# Interface mutations in a nanobody designed against a cupin domain

The target was a cupin type-2 domain-containing protein from the PVC group.

Target sequence: MKNKFLLIGLFAATSLFSEETWVHPHDDMKQYSMHGNFQKGLATKSMGAKEFEVWRASIAVGSKTPLHVHETEEVFIVLKGKIHAVVGDQEFDCIAPATLICPANIPHQLINIGDEPTDQILVLGVDSKIHNMNGDEMKLPWRE

Starting nanobody, numbered sequentially along the chain: EVQLVESGGGLVQAGGSLRLSCVASGITGPFGPVAWYRQPPGNERDWVATIIYDLMKQADSVKGRFTVSRDNAKNTLYLQMNSLEPEDTATYYCWDNRLRIWGQGTLVTVSS

In silico complex, binder last:
Amino acid sequence: MKNKFLLIGLFAATSLFSEETWVHPHDDMKQYSMHGNFQKGLATKSMGAKEFEVWRASIAVGSKTPLHVHETEEVFIVLKGKIHAVVGDQEFDCIAPATLICPANIPHQLINIGDEPTDQILVLGVDSKIHNMNGDEMKLPWRE
Amino acid sequence: EVQLVESGGGLVQAGGSLRLSCVASGITGPFGPVAWYRQPPGNERDWVATIIYDLMKQADSVKGRFTVSRDNAKNTLYLQMNSLEPEDTATYYCWDNRLRIWGQGTLVTVSS
């Protein structure tokens, strides 16, 4: 009794409580695909994030993000590939490994200029609204 | 052929106000997306505000003092500048994000 049930119950309860609240394994995360852009929500508001969201993203060869704007700063940690970044009136190349900081309220676009899919981690404000160039708020399924 | 023309610059005393205009010519349809930038004498261009249809955002350094608005009937964007300080002295430009073109600029000088 004590050896089987108490130890199993204690490990199960402890594991379930701590891991379900704080730890989010990547294997359980859904990948979303939109026009050659692949996205995962690694830490989002719906997952319990309070201050920041973190996404993992990939841009396919020959693809680009839409031109869009964030209400908060967005940080891109580029782990793989070559990205041409358009940030307001400025353009520059971001070649992995590199960090790109896109200011809030300045439209930006990322363009894969390499010969392989990119790999990047994105950090932004948890309540950041994102708008397209028609002024419409973009509804992004990996944030729900 | 599209051109952006800024106007409304001039000399103003500190604490005063000016309203800048950016008029687009040669366009059909709604004016935007656009931004206001400024270039202080001897310095690089700084972002001031972004206007995308009804979405309007300003840089923190001018928040509460500068407001943006638009008149779609005239294809005109406005920058209302209040509580001007000598540090606001700059040539002010509008920038069209879609066409990637600048206006010629309008000089604002704020005297102490």
């Amino acid at each position: 009794m004590k050896n089987k049930f108490l130890l199993i119950g204690l490990f199960a309860a402890t594991s379930l409580f701590s891991e379900e609240t704080w730890v989010h394994p990547h294997d359980d995360m859904k990948q979303y695909s939109m026009h050659g852009n692949f996205q995962k929500g690694l830490a989002t508001k719906s997952m319990g994030a309070k201050e920041f969201e973190v996404w993992r993203a990939s841009i396919a060869v020959g693809s680009k993000t839409p031109l869009h704007v964030h209400e908060t700063e967005e940080v891109f940690i580029v782990l793989k590939g070559k990205i041409h970044a358009v940030v307001g009136d400025q353009e520059f190349d971001c070649i992995a490994p590199a960090t790109l900081i896109c200011p809030a309220n300045i439209p930006h676009q990322l363009i894969n200029i390499g010969d392989e899919p990119t790999d990047q981690i994105l950090v932004l404000g948890v309540d950041s609204k994102i708008h397209n160039m028609n002024g419409d708020e973009m509804k992004l399924p990996w944030r729900e | 052929e599209v051109q952006l023309v800024e106007s409304g610059g001039g000399l103003v005393q500190a604490g005063g106000s000016l309203r800048l205009s950016c008029v687009a010519s040669g366009i059909t349809g709604p004016f935007g997306p656009v931004a206001w930038y400024r270039q202080p004498p001897g310095n690089e261009r700084d972002w001031v505000a972004t206007i995308i249809y009804d979405l309007m955002k300003q840089a923190d350094s001018v928040k509460g003092r500068f407001t943006v608005s638009r008149d779609n009937a005239k294809n005109t964007l406005y920058l209302q500048m209040n509580s001007l300080e000598p540090e606001d002295t700059a040539t002010y430009y509008c920038w069209d994000n879609r066409l990637r073109i600048w206006g010629q600029g309008t000089l604002v000088t704020v005297s102490s």

All structures and outcomes described here were predicted by a model, and none was measured experimentally.

## I52K and K57L

Both mutations lay in the nanobody's CDR2, where Ile52 packed against the target's Val69 and Met133, while Lys57 formed a salt bridge with Glu71 and touched Asn105. The prediction was a far worse binder than the starting design. No reliable pose emerged. Placing a charge against hydrophobic residues and removing a salt bridge were both plausible causes.

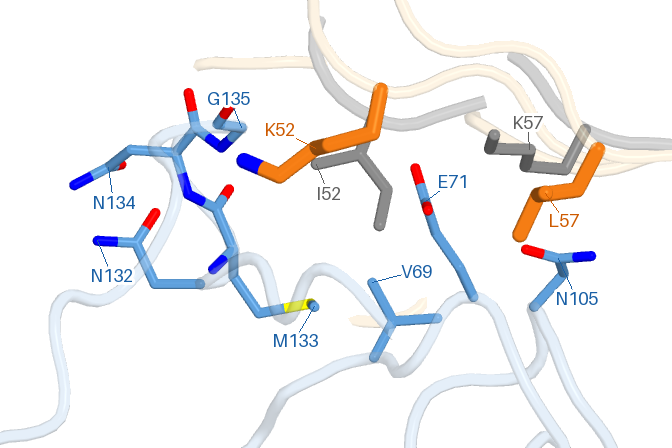
I52K and K57L laid onto the earlier pose near the target's Val69, Glu71, Asn105 and Met133, with old side chains gray, new ones orange and target residues blue. Dashes in these pictures mark polar contacts in a single prediction; the text counts only contacts that most of the models share.

## Y53G

Tyr53, also in CDR2, rested against Asn134 in a target loop. Replacing it with glycine strengthened predicted binding, and this variant became the current lead. Gly53 only grazed Asn134, and the nanobody's Tyr37 and Thr50 lost their packing against the target's Asp89 and Pro107, respectively. These losses did not explain the gain, although glycine may have allowed CDR2 a more comfortable backbone conformation.

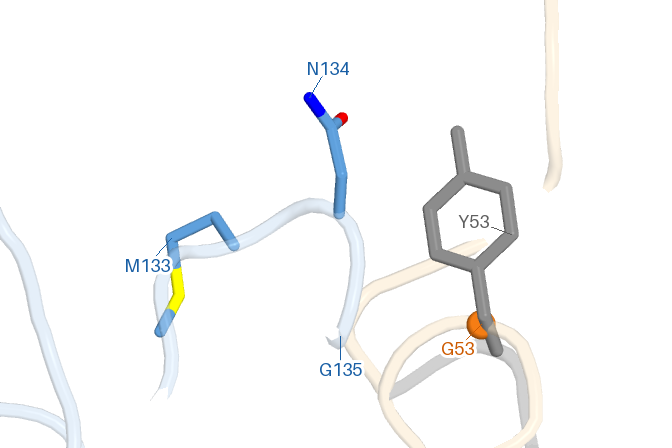
Y53G beside the target's Met133, Asn134 and Gly135.

## T50I and I52T

In CDR2, Thr50 hydrogen-bonded to the backbone of the target's Asn105, and Ile52 lay against Val69 and Met133. Relative to the current lead, predicted binding deteriorated sharply, and the complex could not be modelled with confidence. The mutations removed a hydrogen-bonding hydroxyl and introduced another at a hydrophobic contact, either of which could have been costly.

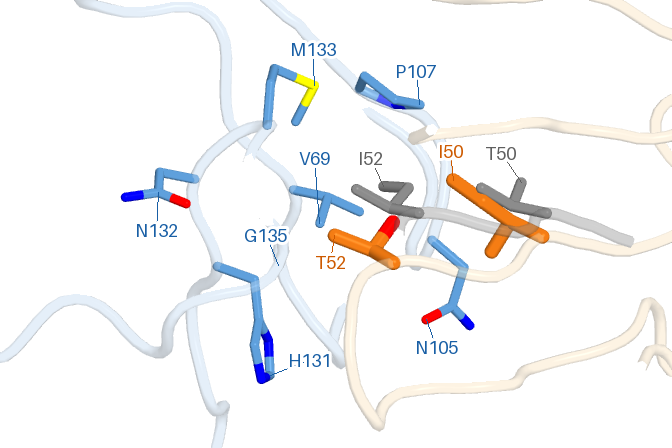
T50I and I52T near the target's Val69, Asn105, Pro107 and Met133.

## L55Q and R100A

Leu55 in CDR2 packed against His131 on a target strand. Arg100 in CDR3 formed a salt bridge with the target's Glu91 and a hydrogen bond to the Gly88 backbone. In simulations, the variant bound far less favorably than the current lead and had no dependable pose. Alanine could supply neither of arginine's interactions, but the more polar residue at position 55 may also have contributed.

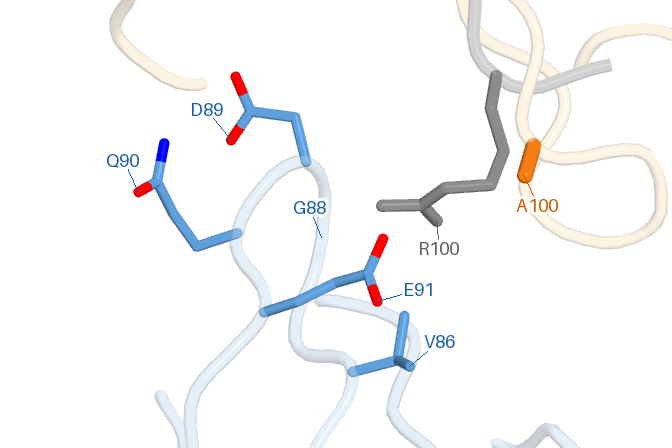
R100A beside the target's Gly88, Asp89 and Glu91.

## G53S and L55R

These CDR2 mutations replaced Gly53, which scarcely reached the target's Asn134, and Leu55, which contacted His131. Under the pair, predicted affinity fell steeply. The model could not place the nanobody reliably, leaving it unclear whether lost flexibility at position 53 or a new charge at position 55 was responsible.

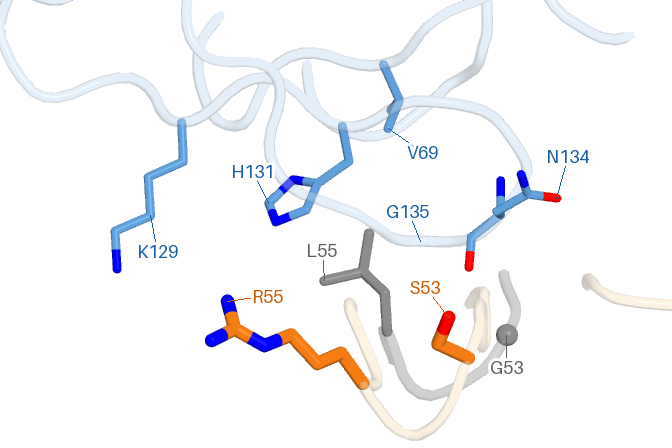
G53S and L55R laid onto the earlier pose near the target's Lys129, His131 and Asn134.

## R100Y

This mutation altered only CDR3's Arg100, the partner of the target's Glu91 and Gly88 backbone. The computed verdict was strongly detrimental, with no credible pose. Tyrosine is large and can hydrogen-bond, but lacks the positive charge and multiple donors of a guanidinium group, which this acidic patch probably required.

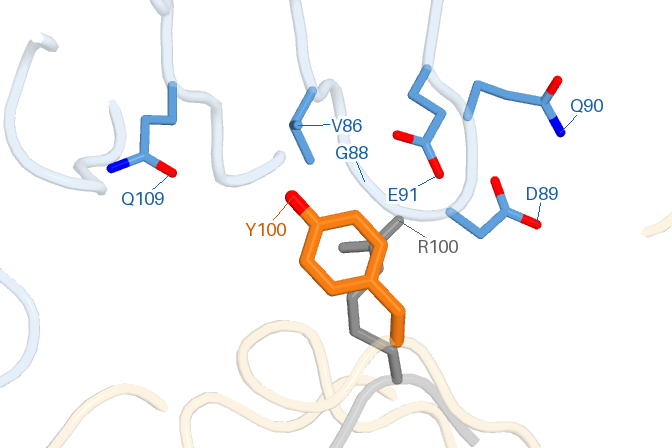
R100Y facing the target's Gly88, Asp89 and Glu91.

## L55G and W95T

Leu55 in CDR2 touched the target's His131, and Trp95 in CDR3 lay against the loop residues Gly88 and Asp89. The model predicted a much poorer binder than the current lead and did not settle on a pose. Both mutations removed nonpolar surface, so lost packing at either site could have accounted for the result.

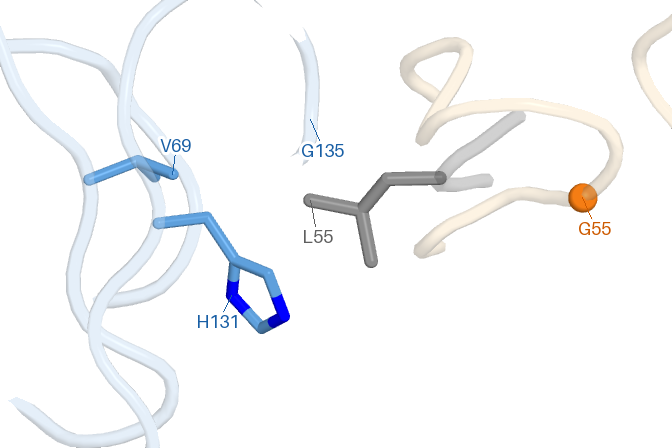
L55G laid onto the earlier pose near the target's Val69 and His131.

## L55H and N97L

Here histidine replaced CDR2's Leu55, next to the target's His131, and leucine replaced CDR3's Asn97, which packed on Pro107. The combination greatly weakened predicted binding. Without a trustworthy structure, the loss could not be traced to either residue.

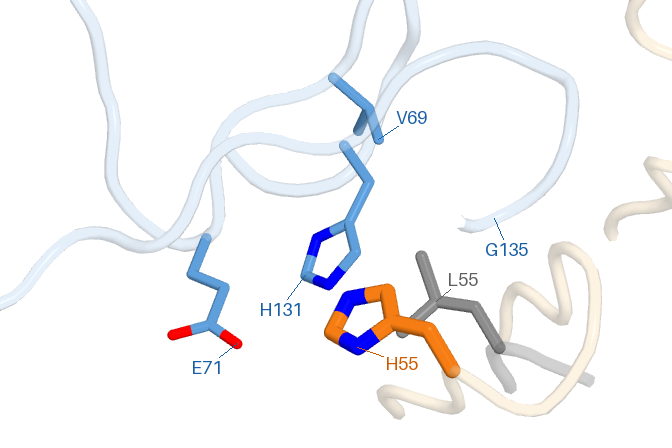
L55H near the target's Val69, Glu71 and His131.

## W95N

Trp95 of CDR3, which covered the target's Gly88 and Asp89, was now changed alone. Modelled binding deteriorated severely relative to the current lead, and the pose became uncertain. A broad indole ring can lie flat against the exposed backbone around a glycine, a role that asparagine, like threonine before it, was probably too small to fill.

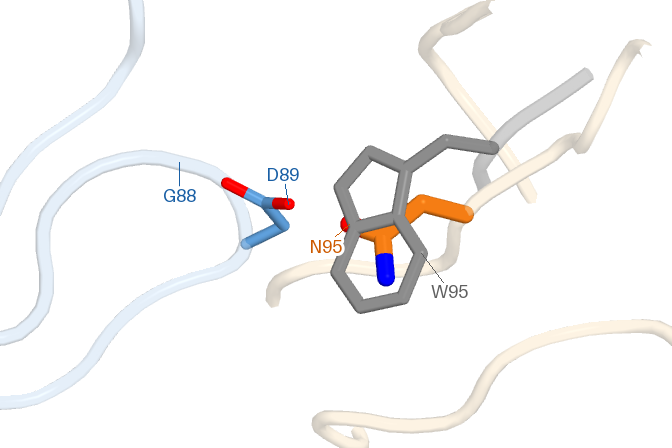
W95N beside the target's Gly88 and Asp89.

## P33I

Pro33 in CDR1 packed against the target's Met133. The simulated variant bound much less favorably than the current lead. Ile33 kept the Met133 contact and reached Pro107, while the nanobody's Asn97 lost its hold on that proline and Tyr37 regained packing on Asp89. Isoleucine may have displaced Asn97, or CDR1 may have needed proline's rigidity, but the contacts alone did not explain so large a loss.

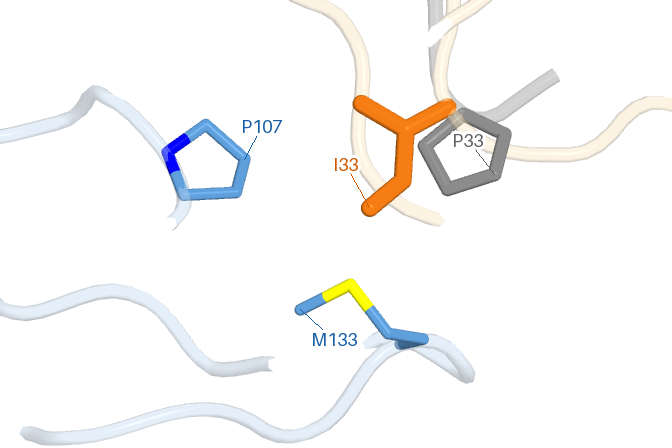
P33I near the target's Pro107 and Met133.

## L55Y and K57G

In CDR2, Leu55 contacted only the target's His131, while Lys57 paired with Glu71 and touched Asn105. Under these mutations, predicted affinity rose, and the variant became the current lead.

Tyr55 packed against the target's Val69, Glu71 and His131 and hydrogen-bonded to Asn105, which Gly57 hardly reached. Elsewhere in the nanobody, Tyr37 gained packing and a hydrogen bond with Asp89, and Ile52 touched Asn134. Tyrosine's ring and hydroxyl appeared to suit this partly polar site, perhaps using space vacated by lysine. Neither mutation could be credited alone, but the Glu71 salt bridge was evidently dispensable in this setting.

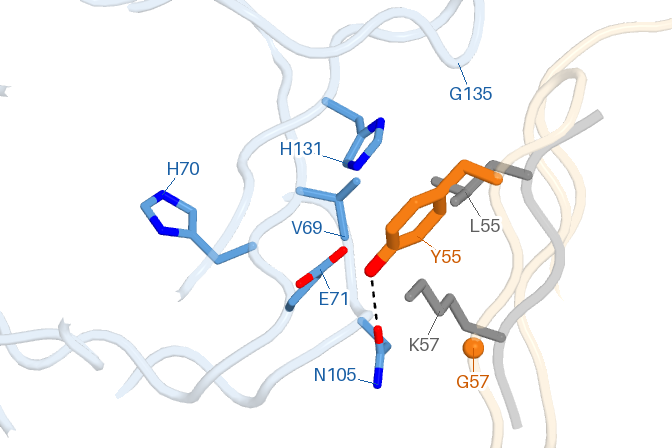
L55Y and K57G among the target's Val69, His70, Glu71, Asn105 and His131.

## G53R and Y55F

Within CDR2, Gly53 lightly touched the target's Asn134, and Tyr55 contacted Val69, Glu71, His131 and Asn105. The pair was predicted to be highly detrimental.

Arg53 packed on the target's Gly135 and formed a salt bridge with Asp136. Phe55 still touched Val69, Asn105 and His131, but lost the hydrogen bond and the Glu71 contact. Also lost were the nanobody's Pro33 contact with Met133, its Ile52 contact with Asn134 and its Tyr37 hydrogen bond to Asp89. The missing hydroxyl or the bulk at position 53 may have shifted the interface enough to outweigh the new salt bridge.

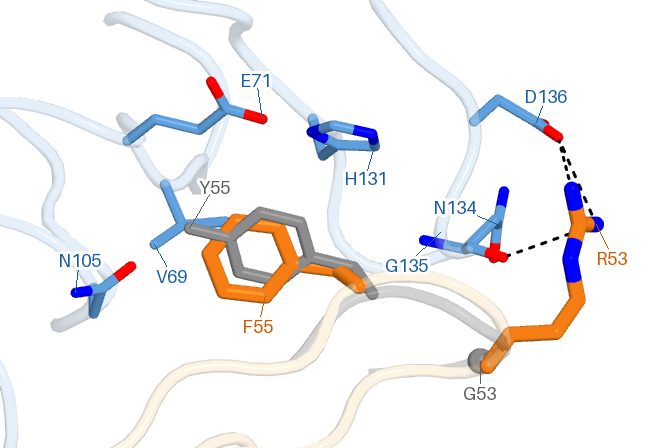
G53R and Y55F near the target's Val69, Glu71, Asn105, His131 and Asp136.

## N97F and R98L

In CDR3, Asn97 packed on the target's Pro107, and Arg98 only brushed Met133 and Asn134. The prediction was a better binder, which became the current lead. Phe97 spanned the target's Gly88 and Pro107, and Leu98 packed against Met133. Aromatic rings sit well against proline, as leucine does against methionine, so better hydrophobic packing probably underlay the gain, although the two contributions were not separated.

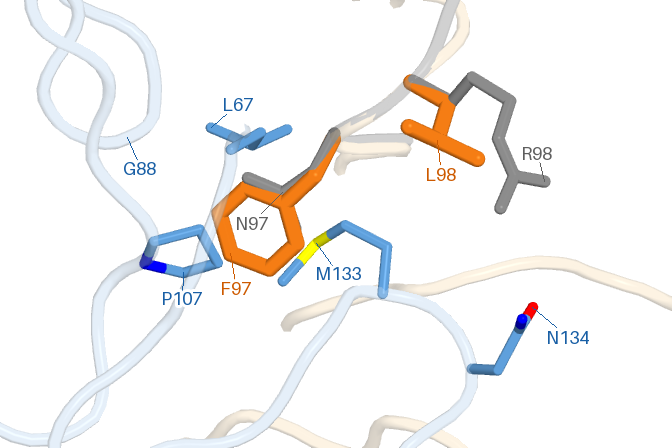
N97F and R98L near the target's Gly88, Pro107 and Met133.

## L98W and R100F

In the current lead's CDR3, Leu98 touched the target's Met133, while Arg100 packed and formed a salt bridge with Glu91 and hydrogen-bonded to the backbones of Gly88 and Asp89. Introducing two aromatic residues drastically weakened predicted binding and left no convincing pose. As R100Y suggested, losing arginine may have been enough, so the effect of Trp98 remained unknown.

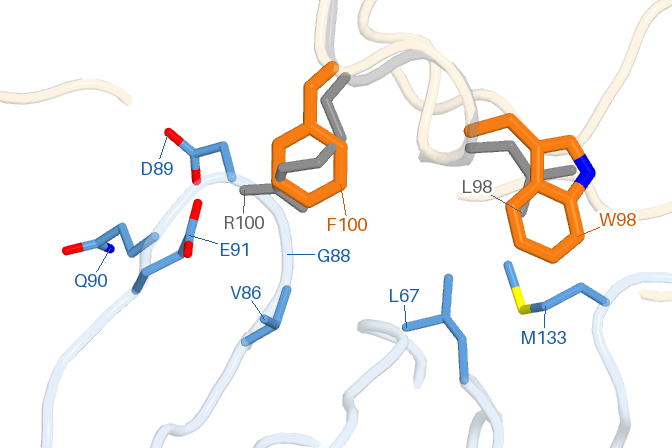
L98W and R100F near the target's Gly88, Asp89, Glu91 and Met133.

## I52V and G53Y

In CDR2, Ile52 lay against the target's Val69 and Met133, and Gly53 skimmed Asn134 and Gly135. Relative to the current lead, predicted binding deteriorated. Val52 retained Met133 but no longer reached Val69, and Tyr53 packed on Asn134 and Gly135. The nanobody also gained a Tyr37 hydrogen bond to the Asp89 backbone and Thr50 packing on Pro107. The shorter side chain at position 52 and the reversal of the favorable Y53G were both plausible causes.

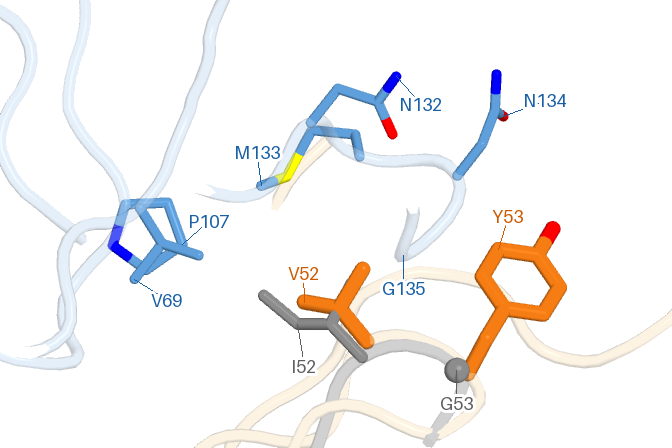
I52V and G53Y near the target's Val69, Met133, Asn134 and Gly135.

## Y53G, L55Y, K57G, N97F and R98L combined

The best design carried these five mutations. It was predicted to bind far better than the starting nanobody, with a confidently modelled interface.

Final sequence: EVQLVESGGGLVQAGGSLRLSCVASGITGPFGPVAWYRQPPGNERDWVATIIGDYMGQADSVKGRFTVSRDNAKNTLYLQMNSLEPEDTATYYCWDFLLRIWGQGTLVTVSS

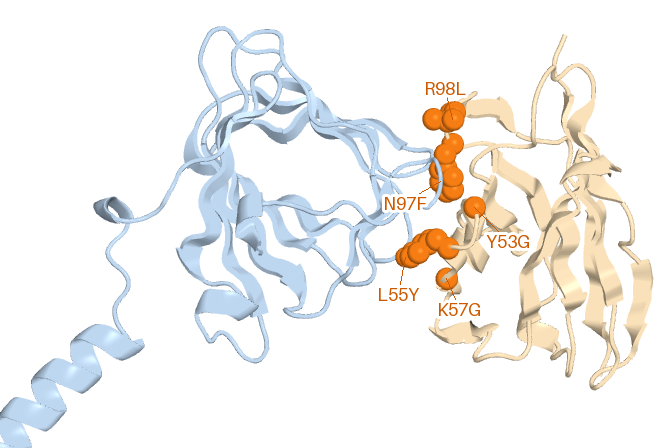
The final complex, with the target pale blue, the nanobody pale orange and side chains that differ from the start as orange spheres.

The predictions favored a nanobody that engaged the target's Gly88 to Glu91 segment through a charged, hydrogen-bonding Arg100 and a broad aromatic Trp95, supported by framework residues Tyr37 and Trp102. Around the target's Val69, Pro107 and Met133, they favored nonpolar packing from Pro33, Ile52, Phe97 and Leu98. Near the target's Asn105, the preferred arrangement combined framework Trp47 with hydrogen bonds from Thr50 and Tyr55, the latter also bonding to the His70 backbone. Glycine was favored at position 53 and, alongside Tyr55, at position 57.

The clearest changes to avoid were replacing Arg100, shrinking Trp95 and exchanging Pro33 for isoleucine. Polar or shorter residues at position 52, side chains at position 53 and removal of the Tyr55 hydroxyl were also disfavored, though mostly on the evidence of paired mutations. Additional contacts, even a new salt bridge, did not reliably improve predicted binding.